Designing a nanobody against a Bacillales GNAT family acetyltransferase

This site poses a problem of mixed chemistry: aromatic rings lie among charged and polar groups, on a surface of helix, loop and strand. A binder has to cover the rings without burying a charge that has no partner. The target is a GNAT family acetyltransferase from Bacillales, possibly one domain of it, and the binder is a nanobody, numbered sequentially along its chain. All structures and effects of substitutions are inferred from computed models, and none is measured.

Target sequence: MKITIKKYESKDEGKFINLISLCHEDEYLINIVNSPKLKFAYSAFFENELIGIIFGWTSSFHPYCTYFRIL

Starting nanobody: QVQLQESGGGLVQAGGSLRLSCATSTHINRISEMAWFRQAPGKEREFVAVLIVEAGITDYANSVKNRFTISRDNAKNTVYLQMNSLKPEDTAVYYCAAETLGVTDNYLTLIINWGQGTQVTVSS

In silico complex, binder last:
């Protein structure tokens, strides 16, 4: 089993939407990764399937803290 | 433009409680972040609390953590700041702020609006 980690790319948004649904998460997370507040996003693939993502962003009102999610 | 109206300020003795309200002119689901700030005389405005609306994430300044709680009521388009165990150093004008996403000529921008403030005075 080989897992590949790479930076999240907008071309994978459809796969991210599917992962959100599989994890029973809120589609609002798509807005975060497309936001200018995004600090980082990394995708985990098994072959061509997106199996995980970690991403972090800052608050406009409290920019000294970074918030994150792992799917 | 989102308009914000604070209310609920007043005079309270140390150890007491107050709940501030921030009424918004738009549905809260159109707001990405809501926050409370405060400014004491002669001091810079300082962060108090933030609500990242759709994520349901709240965060607080260390000085108010475990005493203050930010919350919302979507039906009333209102965000609250519950302030418990108040101290004289909490005396300040409290402002609410809202961030929305605006679109201008196909550009996404962050738009921040402020309320007028409400005075909180905590006596010894």
């Amino acid at each position: 089993m080989k897992i590949t980690i790479k930076k999240y790319e907008s071309k994978d948004e459809g796969k991210f939407i599917n992962l959100i649904s599989l994890c029973h998460e809120d589609e609002y997370l798509i807005n975060i990764v497309n936001s200018p507040k995004l600090k980082f996003a990394y995708s985990a693939f098994f072959e061509n399937e997106l199996i995980g993502i970690i991403f972090g962003w800052t608050s406009s009102f409290h920019p000294y803290c970074t918030y994150f999610r792992i799917l | 433009q989102v308009q914000l109206q604070e209310s609920g300020g007043g005079l309270v003795q140390a150890g007491g409680s107050l709940r501030l309200s921030c009424a918004t002119s738009t549905h809260i689901n159109r707001i990405s972040e809501m926050a409370w700030f405060r400014q004491a005389p002669g001091k810079e405005r300082e962060f108090v609390a933030v609500l990242i609306v759709e994520a349901g994430i709240t965060d607080y300044a260390n000085s108010v953590k475990n005493r203050f709680t930010i919350s919302r009521d979507n039906a009333k388009n209102t965000v609250y700041l519950q302030m418990n165990s108040l101290k004289p150093e909490d005396t300040a004008v409290y402002y609410c702020a809202a961030e929305t996403l605006g679109v201008t000529d196909n550009y996404l921008t962050l738009i921040i609006n402020w309320g007028q403030g409400t005075q909180v005075t905590v006596s010894s």

The starting nanobody is the initial working design, and the model cannot place it reliably on the target. Every substitution is in the binder.

The first mutant has tyrosine in place of Glu33 and valine in place of Ala35, both in CDR1. Bearing these substitutions, the binder is predicted to bind less strongly. It loses a charge and gains bulk, but with neither version reliably placed, no contact explains the result.

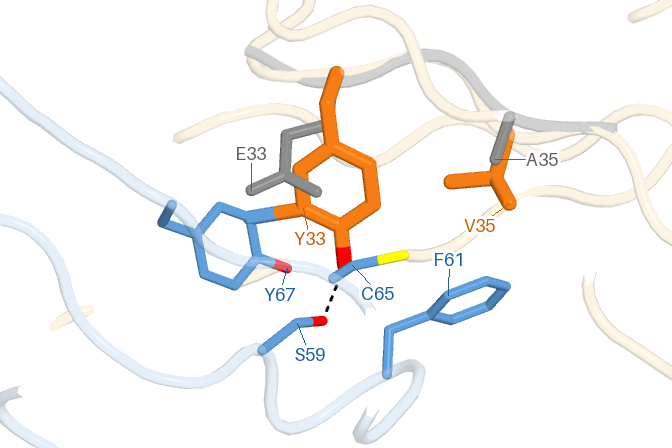
Tyr33 and Val35 near target Ser59, Phe61 and Tyr67, with old side chains overlaid in gray, new ones in orange and target residues in blue. Each close-up shows one of several predicted models, with close polar atoms joined by dashes; the description keeps to bonds found in a majority of the models.

With leucine in place of Glu33 and serine in place of CDR3's Glu99, predicted binding deteriorates. Two carboxylates are gone, and the binding mode stays unresolved.

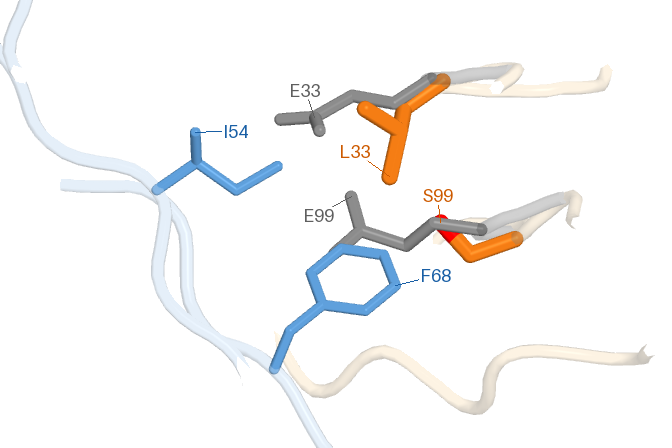
Leu33 and Ser99 overlaid with the old side chains, near target Ile54 and Phe68.

The next mutant has glycine in place of Ala55 in CDR2 and aspartate in place of Ala97 in CDR3. Its computed affinity seems lower than the working design's. Extra flexibility or a buried charge could be costly, but there is no dependable structure to check.

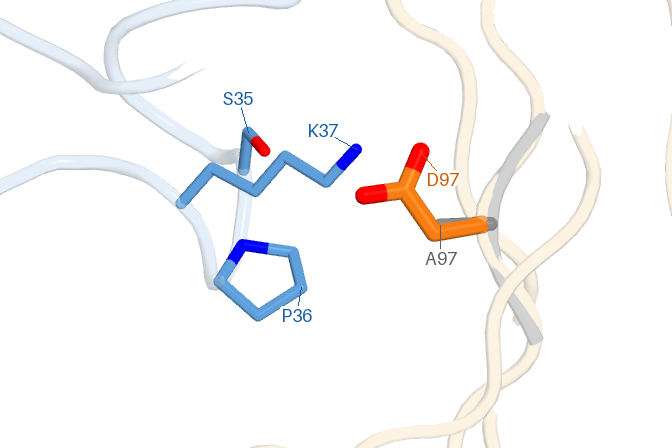
Aspartate in place of Ala97, overlaid near target Ser35, Pro36 and Lys37.

Bearing arginine in place of Glu33 and asparagine in place of Glu99, the binder is expected to bind more weakly. Shifting these positions toward positive charge leaves its placement uncertain.

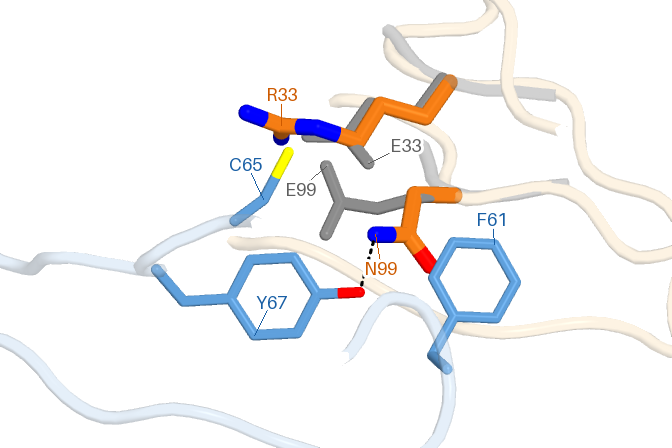
Arg33 and Asn99 overlaid with the old side chains, near target Phe61, Cys65 and Tyr67.

For the mutant with alanine in place of CDR2's Ile57 and glutamine in place of CDR3's Ala98, modelled binding worsens. One hydrophobic side chain shrinks and a polar one appears, with no trustworthy contacts to interpret.

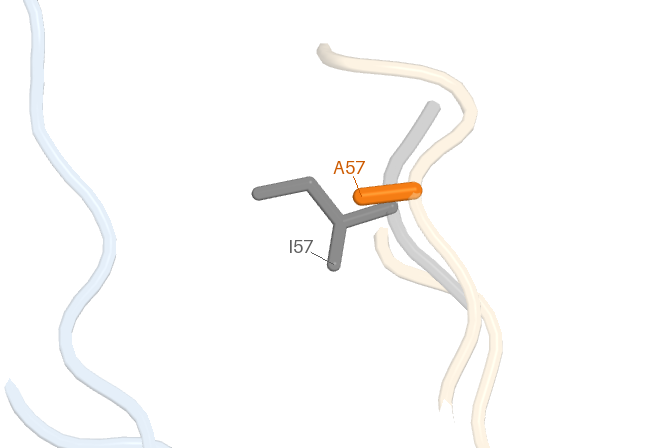
Alanine in place of Ile57, overlaid, with no target residue near enough to draw.

With phenylalanine in place of CDR2's Val50 and tyrosine in place of Ala98, predicted affinity appears lower. The two added rings bring no settled binding mode.

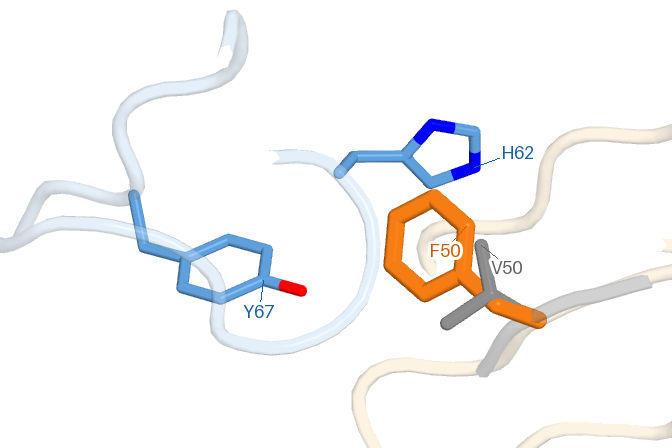
Phenylalanine in place of Val50, overlaid near target His62 and Tyr67.

Bearing valine in place of Ala35 and glycine in place of Ala97, the binder is computed to bind less strongly. One small side chain grows and another disappears, and the complex remains ill defined.

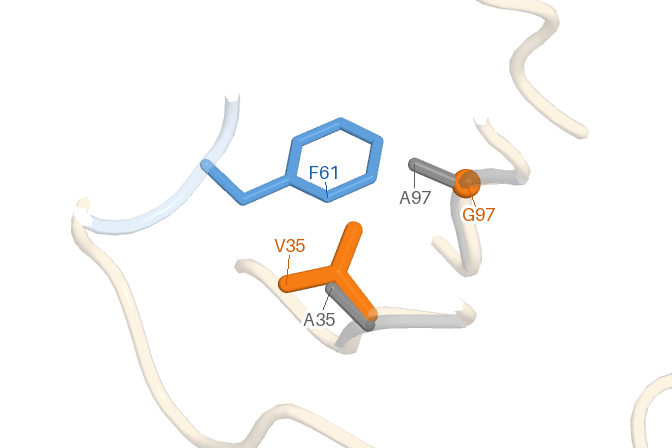
Val35 and Gly97 overlaid with the old residues, near target Phe61.

For proline in place of Ala35 with serine in place of Ala98, predicted binding declines. Proline may disturb the backbone, though no reliable placement supports that guess. The starting sequence remains the working design.

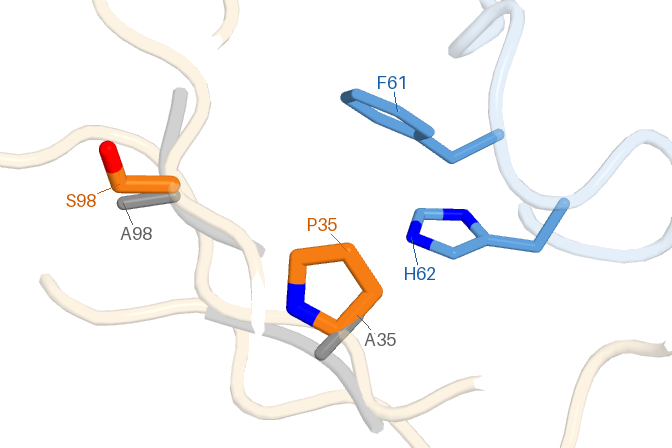
Pro35 and Ser98 overlaid with the old side chains, near target Phe61 and His62.

The next mutant has leucine in place of Ala55 and isoleucine in place of CDR3's Leu108. Its predicted affinity is higher, and the model now settles on a binding mode. Leu55 lies against the target's Tyr28, Leu29 and Trp57, a hydrophobic patch that a leucine can cover more fully than an alanine. Ile108 rests on the target's Asn31, Asn34 and Ser35. The leucine offers the readier explanation, but neither substitution is tested alone. Both enter the working design.

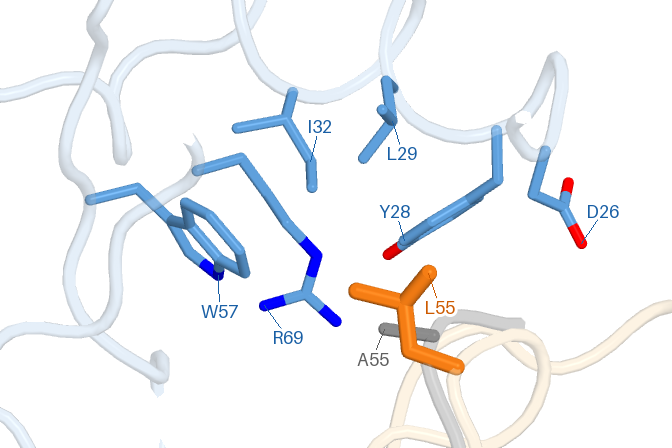
Leucine in place of Ala55, among target Tyr28, Leu29, Ile32 and Trp57.

Bearing tyrosine in place of Ala97, the binder is predicted to bind far less strongly. The alanine's methyl group touches the target's Phe61, whereas the mutant can no longer be placed with confidence. The likely reason is that a second ring has no room where the target's ring sits.

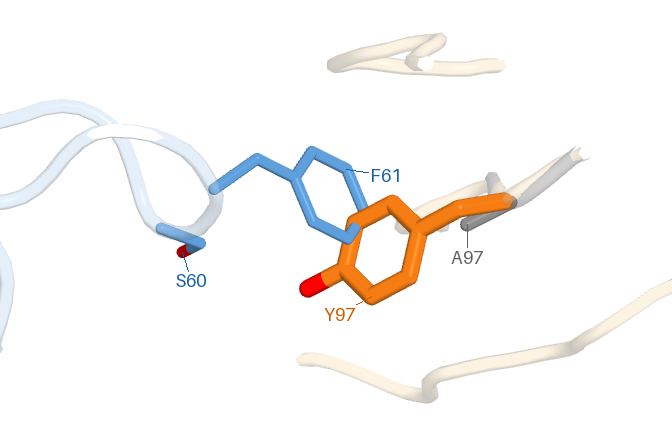
Tyrosine in place of Ala97, laid onto the earlier pose beside target Ser60 and Phe61.

For phenylalanine in place of Val50, now on its own, modelled binding deteriorates sharply. Val50 also meets the target's Phe61, and enlarging it likewise costs the defined binding mode. The binder appears to supply a hollow for that ring, which bulkier side chains would fill.

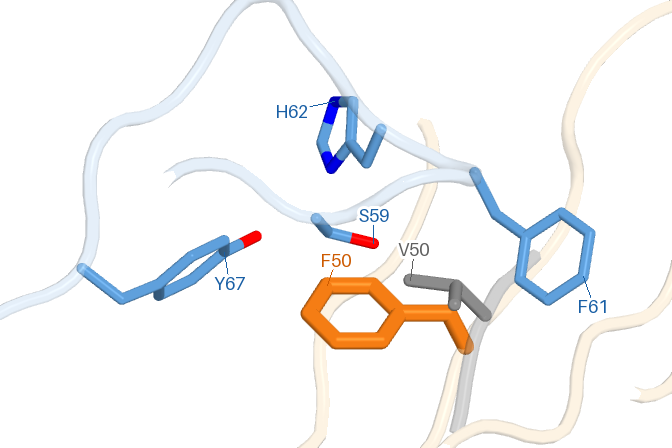
Phenylalanine in place of Val50, near target Ser59, Phe61, His62 and Tyr67.

With asparagine in place of CDR2's Glu54 and glycine in place of CDR3's Asp105, computed affinity seems higher. Glu54 touches the target's Tyr28 and Asp26, putting two negative charges close together. Neutral Asn54 keeps the tyrosine contact without that repulsion, and the binder's Glu99 now leans on the target's Lys37. Position 105 has no lasting contact before or after, so charge relief is the plausible cause, although the glycine may contribute. Both substitutions are kept.

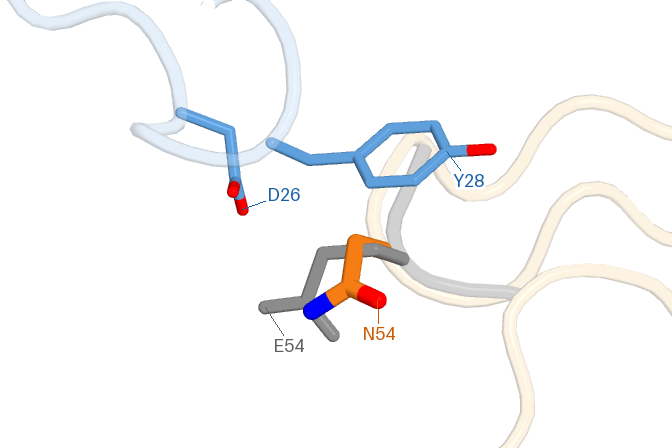
Asparagine in place of Glu54, beside target Asp26 and Tyr28.

Bearing arginine in place of Asn54, the binder is expected to bind more strongly. The asparagine touches only the target's Tyr28, while the longer arginine retains that contact and forms a salt bridge with the target's Asp26. The progression from acidic through neutral to basic suggests that this position responds to charge complementarity. Arg54 joins the working design.

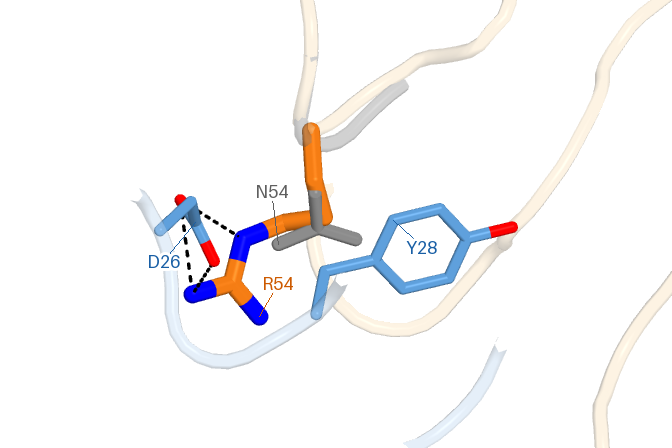
Arginine in place of Asn54, beside target Asp26 and Tyr28.

For alanine in place of CDR3's Leu101, predicted binding falls steeply. The leucine rests against the target's Asn31, and the alanine makes no persistent contact. Farther away, the binder's Phe47 loses the target's Pro63, and its Val50 and Asp59 stop packing against the target's His62, although Asp59 gains a hydrogen bond to it. Leu101 may therefore help set the angle of the whole binder.

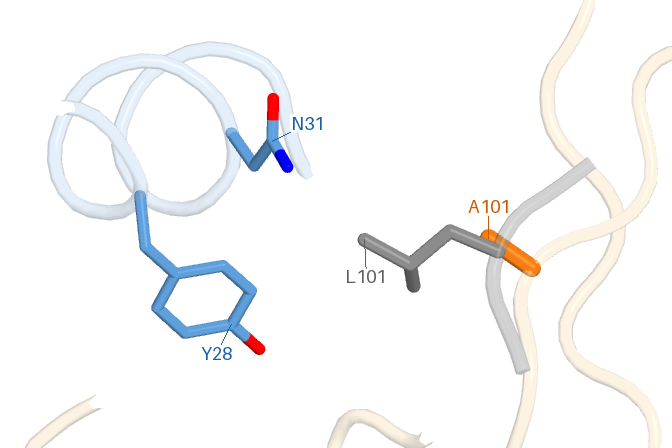
Alanine in place of Leu101, near target Tyr28 and Asn31.

With leucine in place of CDR1's Ser32, modelled affinity appears much lower. Both side chains touch the target's Tyr28, so the extra hydrophobic bulk finds no new partner. Meanwhile, the binder's Phe47, Val50 and Glu99 lose packing against the target's Pro63, His62 and Lys37, respectively. A larger residue here probably nudges the binder out of its seat.

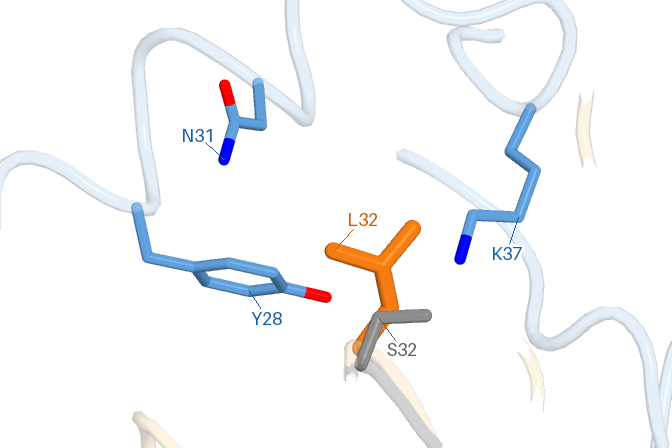
Leucine in place of Ser32, near target Tyr28, Asn31 and Lys37.

Bearing aspartate in place of Ser32, the binder is computed to bind less strongly. The aspartate keeps the serine's contact with the target's Tyr28, adds a hydrogen bond to it and forms a salt bridge with the target's Lys37. Yet the same packing is lost as with leucine. The new polar bonds may offset part of the cost of a larger side chain, but apparently not all of it.

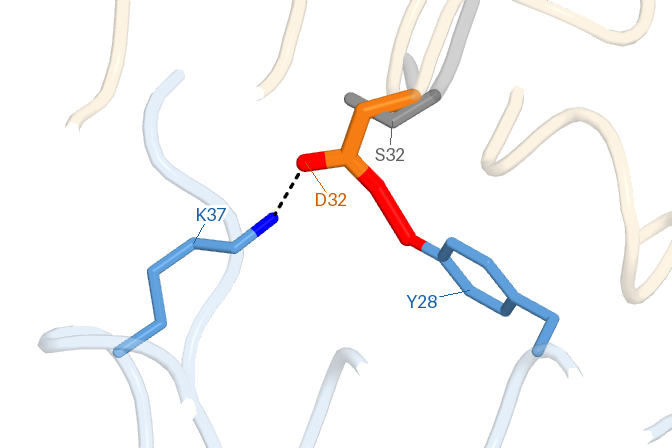
Aspartate in place of Ser32, near target Tyr28 and Lys37.

For alanine in place of Ser32 with arginine in place of Glu33, predicted binding deteriorates severely, and the binding mode becomes uncertain. In the working design, Ser32 touches the target's Tyr28. Glu33 forms a salt bridge with the target's Lys37, hydrogen bonds to its Ser59 and the backbone of its Ser60, and lies against its Ser59 and Phe61. Arginine would bring a positive charge up to the lysine and could not accept hydrogen bonds as a carboxylate does. It is the likelier cause, though the alanine's share is unknown.

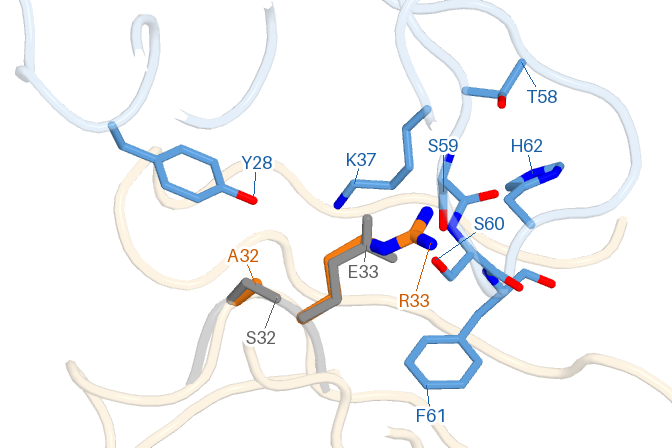
Ala32 and Arg33 laid onto the earlier pose, near target Tyr28, Lys37, Ser59, Ser60 and Phe61.

With valine in place of CDR2's Ile52 and serine in place of Ala98, computed affinity seems lower. Ile52 sits against the target's Tyr67, whereas the shorter valine loses that ring and only grazes the target's Tyr28. Position 98 just brushes the target's Phe61 either way. The binder's Phe47 and Val50 again lose the target's Pro63 and His62, while its Asp59 gains a hydrogen bond to that histidine. The shortened side chain is a reasonable suspect, but the two substitutions are not separated.

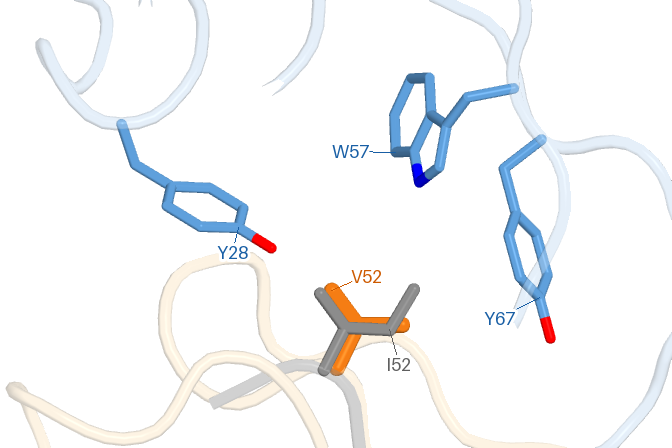
Valine in place of Ile52, near target Tyr28, Trp57 and Tyr67.

The best design overall carries Arg54, Leu55, Gly105 and Ile108. It is predicted to bind far better than the starting nanobody, although confidence in its modelled interface is only moderate.

Final nanobody: QVQLQESGGGLVQAGGSLRLSCATSTHINRISEMAWFRQAPGKEREFVAVLIVRLGITDYANSVKNRFTISRDNAKNTVYLQMNSLKPEDTAVYYCAAETLGVTGNYITLIINWGQGTQVTVSS

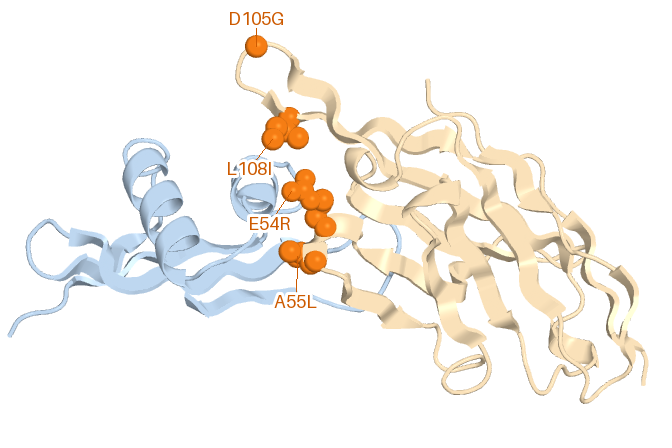
The whole final complex, with the target in pale blue, the binder in pale orange and side chains that differ from the start as orange spheres.

The predictions favor a binder that makes room for the target's Phe61. The binder's Ala35, Phe37, Phe47, Val50, Ala97 and Ile112 form a nonpolar lining around that ring, with positions 50 and 97 best kept small. They also favor hydrophobic side chains of sufficient reach: Leu55 on the target's Tyr28, Leu29 and Trp57, Ile52 and Ile57 on its Tyr67, and Leu101 and Ile108 along its Asn31. Of these, only Leu101 is tested by a single substitution.

For charge, the models prefer arginine at binder position 54, opposite the target's Asp26, and retain glutamates at 33 and 99, where they pair with the target's Lys37 and hydrogen bond to the loop leading to its Phe61. They disfavor aromatic rings at 50 or 97, enlarging Ser32, trimming Leu101 and, less certainly, placing like charges opposite the target's Asp26 or Lys37. A new salt bridge appears worthwhile only when the packing elsewhere survives it.